A leucine ringed by binder side chains stood out in the binding site of the target, a site-specific integrase from Atopobiaceae. An 81-residue minibinder covered this leucine and the largely charged surface nearby with its second and third helices. All structures and effects on binding described here came from computational prediction, not from experiment.

Target sequence, possibly a single domain of the protein: MDLAHALGEYLDYLAVERGSSPNTVAAYRRDLTRYLDWLAAEKIVEPADVMRPDVERHLEALAEAGLSPASLERAASAIKGFHRFMVLEGVCDELPTADMPLPAKP

Starting binder, the first working design: QSYYELFRENKENARQIYSDIQKELQARLEEVKKLDRKSPATIAARRELLHEAADADEAFVAVVEEAEEEEEEEEEEEEEQ

The two are predicted to dock like this:
């Protein structure tokens, strides 16, 4: 299962199983689609190929692009939740976001 | 008390509280990973952890978004005065 398929599974979990609001699901979709597009540009499409530096580089790129502190926190939280979902659902065995702090407040 | 209520009642500390919750969830995830993946009890524990983590994540995001909206409203009021 590649990252794009896993994202679809996660968003379905949030929308259908948890009954999360459309606004919540849309926010997750937006942040995580941006994440996966960035990874794909780096030629990373498999869950097992995502490493801690890849996640950190993405967040650094978002900060350099001028995202607000709140937007960076939301993106980091969404990415951590997605990887946690993949590990707990058995999509992959490793969590590249383990013990990763939220982006620093300015 | 729900995660949402916890963060809302502690907005100034919500980031640190959420960070502490993430550390606890990570420790629980490492414990669950050691268990027999096929056992029904392990499957149930993984599902429970998944739901609790999602509760915490969604609650934190909601409070962060509410705080951002409040800041925008205050700025608009100051400009009108």
């Amino acid at each position: 299962m590649d990252l794009a398929h896993a994202l679809g599974e996660y968003l379905d979990y949030l929308a259908v199983e948890r009954g999360s609001s459309p606004n919540t699901v849309a926010a997750y979709r937006r942040d995580l689609t941006r994440y996966l597009d960035w990874l794909a540009a780096e030629k990373i499409v498999e869950p097992a190929d995502v490493m801690r530096p890849d996640v950190e580089r993405h967040l650094e790129a978002l900060a350099e692009a001028g995202l607000s502190p709140a937007s960076l926190e939301r993106a980091a939280s969404a990415i951590k939740g997605f990887h946690r979902f993949m590990v707990l659902e058995g999509v992959c065995d490793e969590l590249p976001t383990a013990d990763m702090p939220l982006p620093a407040k300015p | 008390q729900s995660y949402y209520e916890l963060f809302r009642e502690n907005k100034e500390n919500a980031r640190q509280i959420y960070s502490d919750i993430q550390k606890e969830l990570q420790a629980r995830l490492e414990e669950v990973k050691k268990l027999d993946r096929k056992s029904p009890a392990t499957i149930a524990a993984r599902r429970e952890l998944l739901h609790e983590a999602a509760d915490a994540d969604e609650a934190f995001v909601a409070v962060v978004e509410e705080a951002e909206e409040e800041e925008e409203e205050e700025e608009e009021e100051e400009e009108e005065q």

## Mutant 1: K33E

Binder K33, in helix 2, lay against target V87 and hydrogen-bonded to the backbone of target D93. Reversing its charge was predicted to be harmless, and the working design stayed as it was. The glutamate only grazed V87, which suggested that the lysine's contacts contributed little.

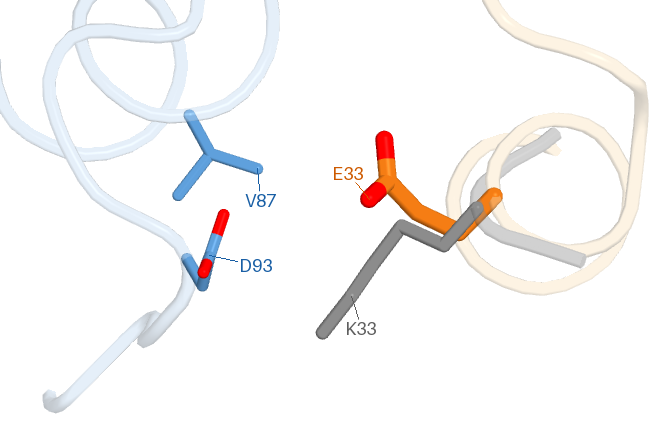
K33E beside target V87 and D93, with the old side chain in gray, the new one in orange and target residues in blue. Only one of the repeated predictions is pictured each time, with dashes for its possible hydrogen bonds; the text counts only contacts that most of the models share.

## Mutant 2: F60L

In helix 3, binder F60 rested on L102 in a target loop. Leucine here was predicted to destabilize the complex greatly and was not kept. It still touched L102, but binder R15 lost its hydrogen bond to the backbone of target P103. The larger aromatic ring may have been needed to seat this loop against the binder.

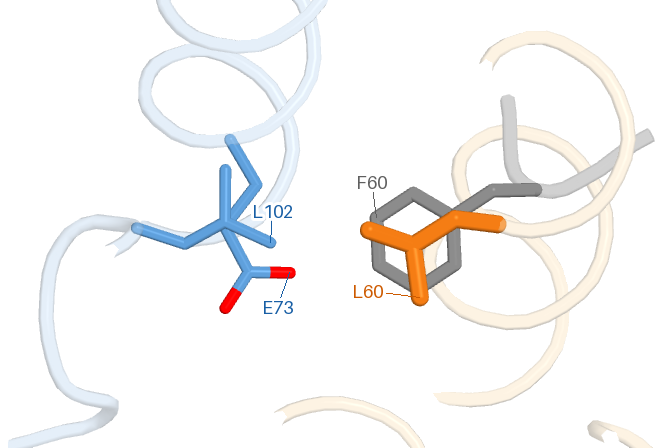
F60L with target E73 and L102.

## Mutant 3: A54T+E58Q+E68A

Along helix 3, binder A54 touched target R18, and binder E68 paired with target R74. Binder E58 formed a salt bridge with target R18, hydrogen-bonded to S20 and lay against T24 and Y28. The mutant was predicted to bind more tightly and became the working design.

Q58 retained target S20 and Y28, T54 brushed target Y13, L14 and R18, and A68 just reached target A70. Although salt bridges were lost, removing negative charge from a very acidic helix may have compensated. No single mutation could be credited.

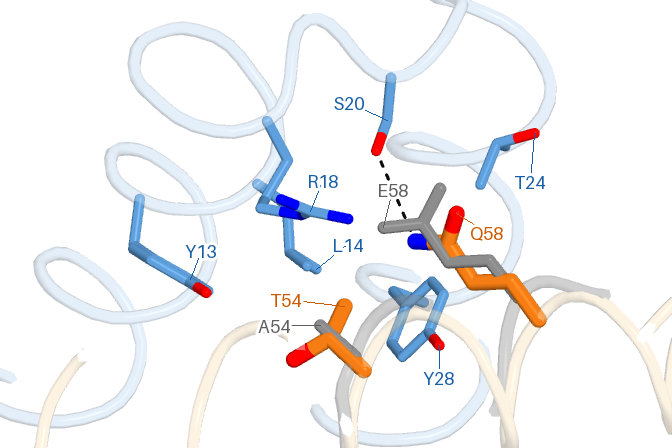
E58Q and A54T among target Y13, L14, R18, S20, T24 and Y28.

## Mutant 4: R15M+K33Y+R46W

Binder R15, in helix 2, paired with target E73, touched L102 and K105, and bonded to the P103 backbone. Binder K33 engaged target D93 and E94, while R46, in helix 3, hydrogen-bonded to the backbone of target V87 and L88, the ringed leucine. The combination was computed to be highly unfavorable and was dropped.

The binder shifted, placing M15 on target P69, Y33 on V87 and L95, and W46 against R84, V87, L88 and L95. The new hydrophobic contacts apparently could not replace the arginines' directional bonds.

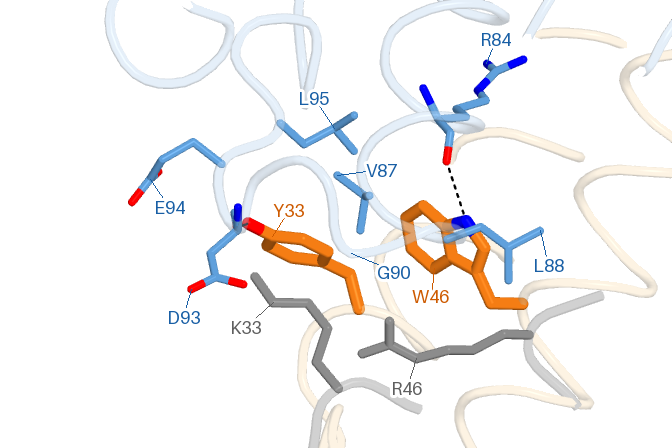
R46W and K33Y near target R84, V87, L88, D93, E94 and L95.

## Mutant 5: R37K

From a binder loop, R37 formed a salt bridge with target D93. Lysine left predicted binding about the same and was not adopted. It made no lasting contact with the target, so this peripheral ion pair was probably dispensable, as solvent-exposed pairs often are.

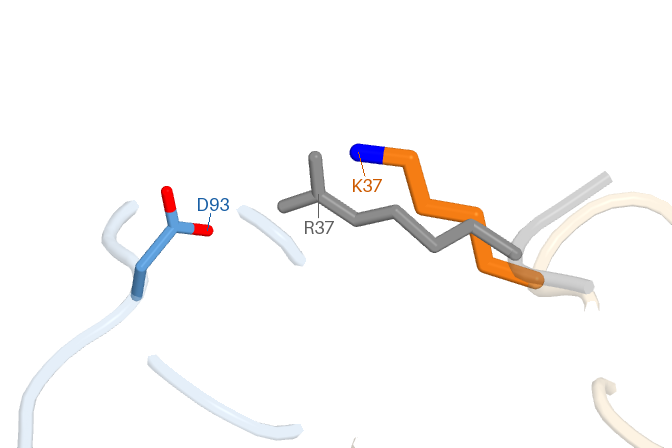
R37K and target D93.

## Mutant 6: Q58F

Binder Q58 hydrogen-bonded to target S20 and leaned on Y28. With phenylalanine, the binder was predicted to bind more weakly, so glutamine stayed. The ring touched target L14, S20, T24 and Y28 but could not supply the hydrogen bond. Covering polar groups without offering them a partner may have cost more than the added packing returned.

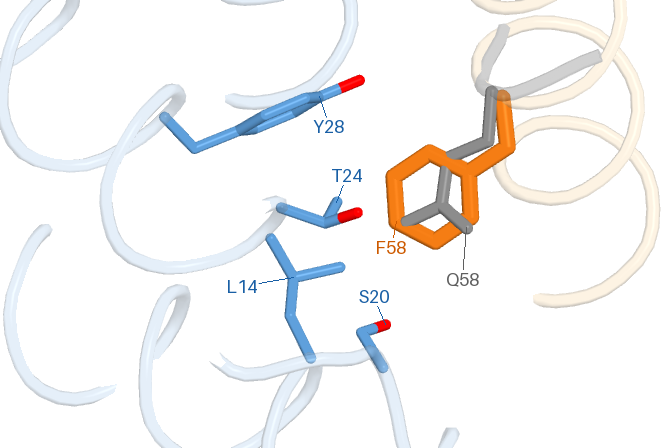
Q58F amid target L14, S20, T24 and Y28.

## Mutant 7: R37K+V61Q+E65Q

Binder R37 paired with target D93, while in helix 3 V61 touched target R74 and E65 formed a salt bridge with it. Together the mutations were computed to be neutral and were not carried forward. Q61 hydrogen-bonded to target Y28 and S77, Q65 did so to R74, and K37 scarcely reached D93. The new bonds perhaps only balanced the lost ion pairs and the cost of shedding water.

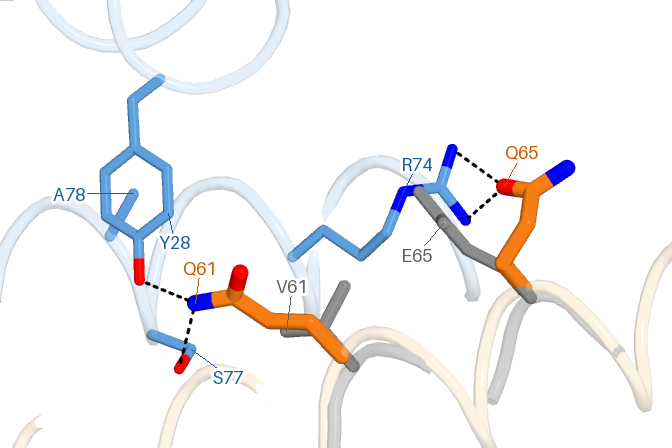
V61Q and E65Q with target Y28, R74, S77 and A78.

## Mutant 8: R47F

Binder R47, in helix 3, bridged target E17 and E89. Phenylalanine was predicted to be neither helpful nor harmful, leaving the working design unchanged. The ring made only glancing contact with E89, and binder R46 lost its bond to target V87 while keeping that to L88. The salt bridges of R47 seemed to add little net stability.

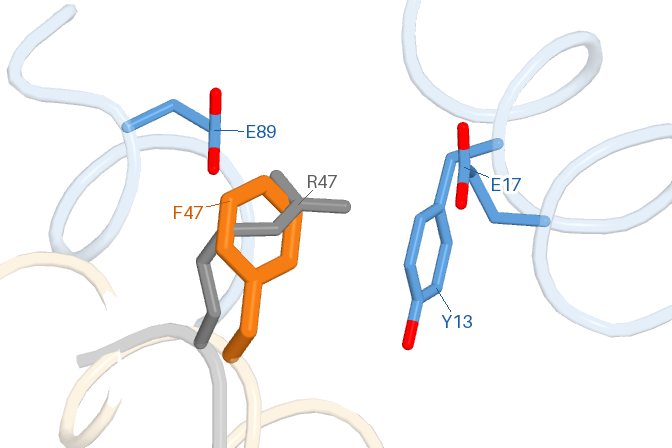
R47F near target Y13, E17 and E89.

## Mutant 9: K33E+A53L+V64L

Binder K33 contacted target D93 and E94. In helix 3, A53 sat against target R84, and V64 against target A70 and E73. This mutant was predicted to bind far more weakly and was set aside.

L53 still met R84, L64 kept only E73, and E33 grazed target V87. Since K33E alone had been tolerated in the starting binder, crowding by one or both leucines was plausible, though the contacts did not explain so large a loss.

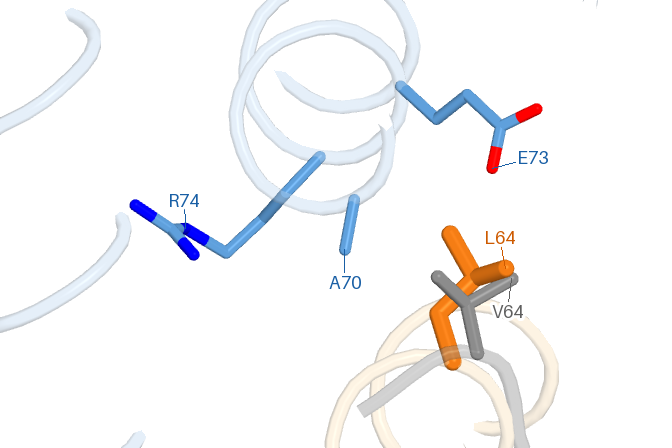
V64L beside target A70, E73 and R74.

## Mutant 10: R46Y

Binder R46 lay on target L88 and donated hydrogen bonds to the backbone of V87 and L88. Tyrosine was predicted to be harmful and was not retained. It preserved the packing but lost the backbone bonds. Carbonyls at the end of a helix lack their usual partners, and arginine's guanidinium group probably capped them in a way the phenol did not.

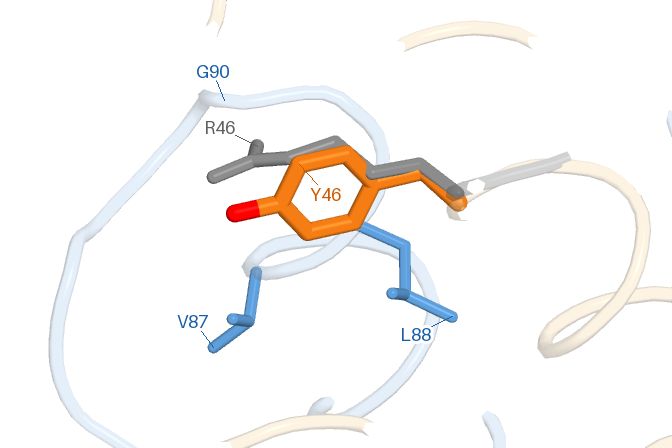
R46Y with target V87, L88 and G90.

## Mutant 11: Y18R+Q22I+R46K

In helix 2, binder Y18 hydrogen-bonded to target S77 and touched L102, and Q22 bonded to target K80. Binder R46 held the target backbone at V87 and L88. The set was predicted to destabilize the complex severely and was discarded.

R18 of the binder kept the S77 bond but left L102 and brought positive charge close to K80. I22 hardly touched target R84, and K46 lost the backbone bonds. Repulsion and missing hydrogen bonds could both have contributed.

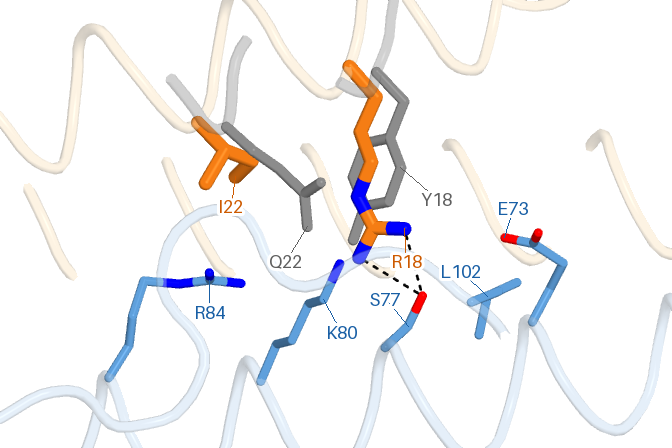
Y18R and Q22I among target E73, S77, K80, R84 and L102.

## Mutant 12: L50K+D55E+Q58D

On helix 3, binder L50 nestled among target Y13, F85, L88 and E89, D55 paired with target R18, and Q58 met target S20 and Y28. The changes were computed to be strongly unfavorable, and none was kept.

K50 gained a salt bridge to E89, E55 almost lost R18, and D58 hydrogen-bonded to S20 and Y28. Placing a charge in a largely hydrophobic pocket was a likely penalty, although its share could not be separated from the others.

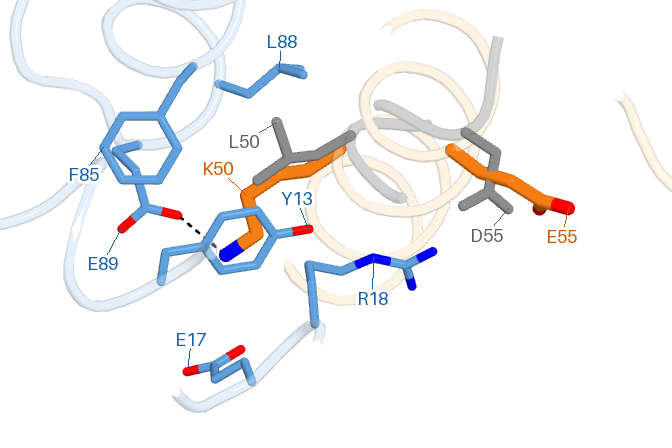
L50K and D55E with target Y13, R18, F85, L88 and E89.

## Mutant 13: R46P

Proline replaced binder R46, the partner of target V87 and L88. The mutation was predicted to be very harmful, and arginine remained. P46 only skimmed L88, the binder moved, and its distant R15 and Y18 lost hydrogen bonds to target P103 and S77. Besides removing the cap, proline may have distorted helix 3.

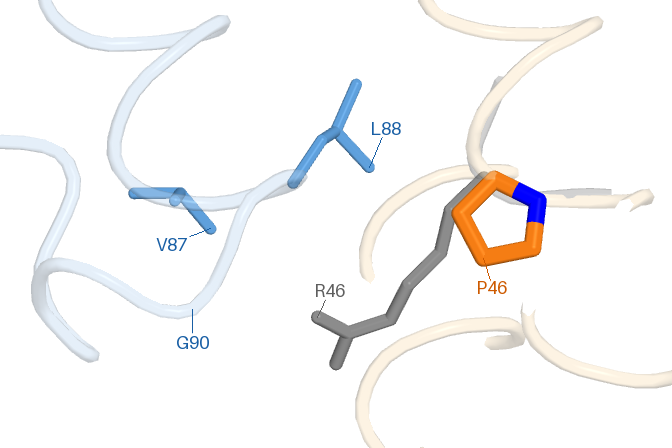
R46P beside target V87, L88 and G90.

## Mutant 14: R15M

Binder R15 linked target E73 to the loop bearing L102, P103 and K105. The methionine mutant was predicted to bind more weakly and was not taken further. M15 lay against E73 and L102 without the salt bridge or backbone hydrogen bond, implying that arginine's charged tip mattered beyond the packing of its stem.

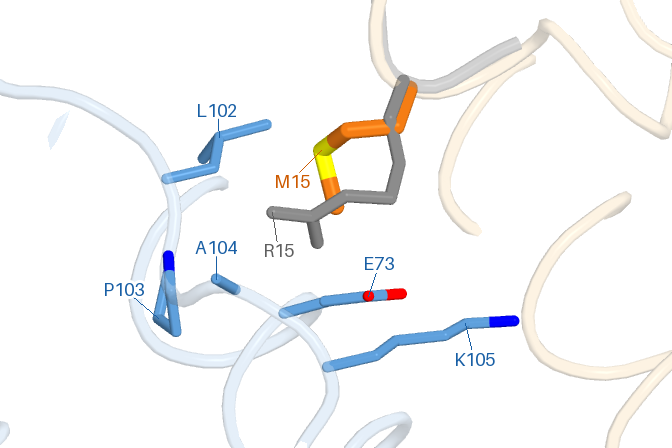
R15M with target E73, L102, P103 and K105.

## Mutant 15: Q22D

Binder Q22 hydrogen-bonded to target K80. Aspartate was predicted to stabilize the complex and entered the working design. It formed salt bridges with both K80 and R84 of the target, while binder A53 lost contact with R84. A carboxylate probably complemented these neighboring positive charges better than a neutral amide had.

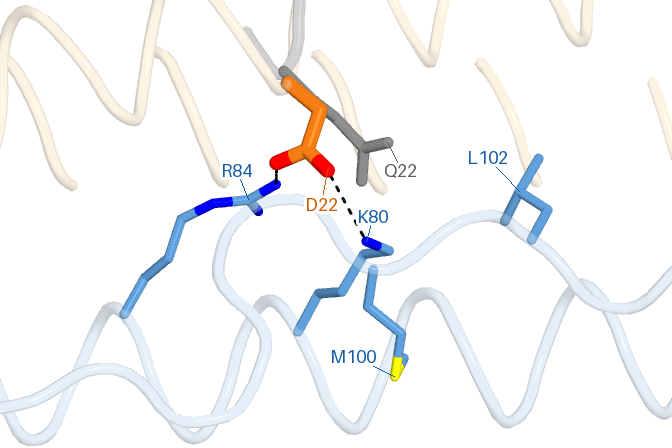
Q22D near target K80, R84, M100 and L102.

## Mutant 16: H51D

Binder H51, in helix 3, hydrogen-bonded to target Y13 and rested on Y13 and R18. Aspartate was computed to make little difference, so histidine stayed. D51 kept the hydrogen bond and added a salt bridge with R18, a gain perhaps offset by losing the ring's packing against Y13.

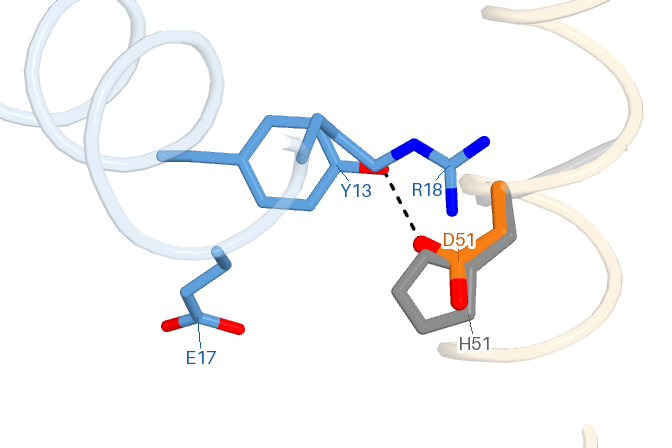
H51D with target Y13, E17 and R18.

## The final design and the target's preferences

The best design carried Q22D+A54T+E58Q+E68A. It was predicted to bind far more tightly than the starting binder, with a confidently modelled interface.

Final sequence: QSYYELFRENKENARQIYSDIDKELQARLEEVKKLDRKSPATIAARRELLHEATDADQAFVAVVEEAAEEEEEEEEEEEEQ

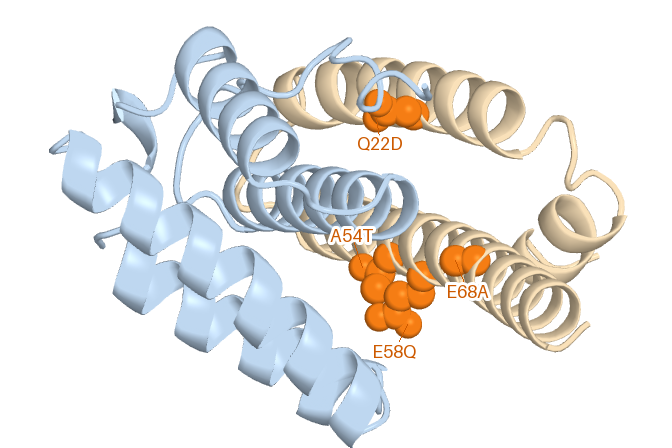
The whole final complex, with the target in pale blue, the binder in pale orange and side chains that differ from the start as orange spheres.

The predictions favored arginines at binder positions 15 and 46, each bonded to target backbone, and aspartate at 22 facing target K80 and R84. They preferred phenylalanine to leucine at 60, against target L102, and glutamine to phenylalanine at 58, beside target S20. Evidence from combined mutations, and therefore less certain, supported tyrosine at 18, leucine in the pocket at 50, aspartate at 55 and small side chains at 53 and 64.

Binder positions 33, 37, 47, 51, 61 and 65 tolerated at least one substitution, and an extra polar contact did not by itself improve predicted binding. The predictions argued against trading the arginines' backbone bonds for hydrophobic bulk and against proline at 46, and more tentatively against positive charge beside target K80 or within the pocket lined by target Y13, F85 and L88.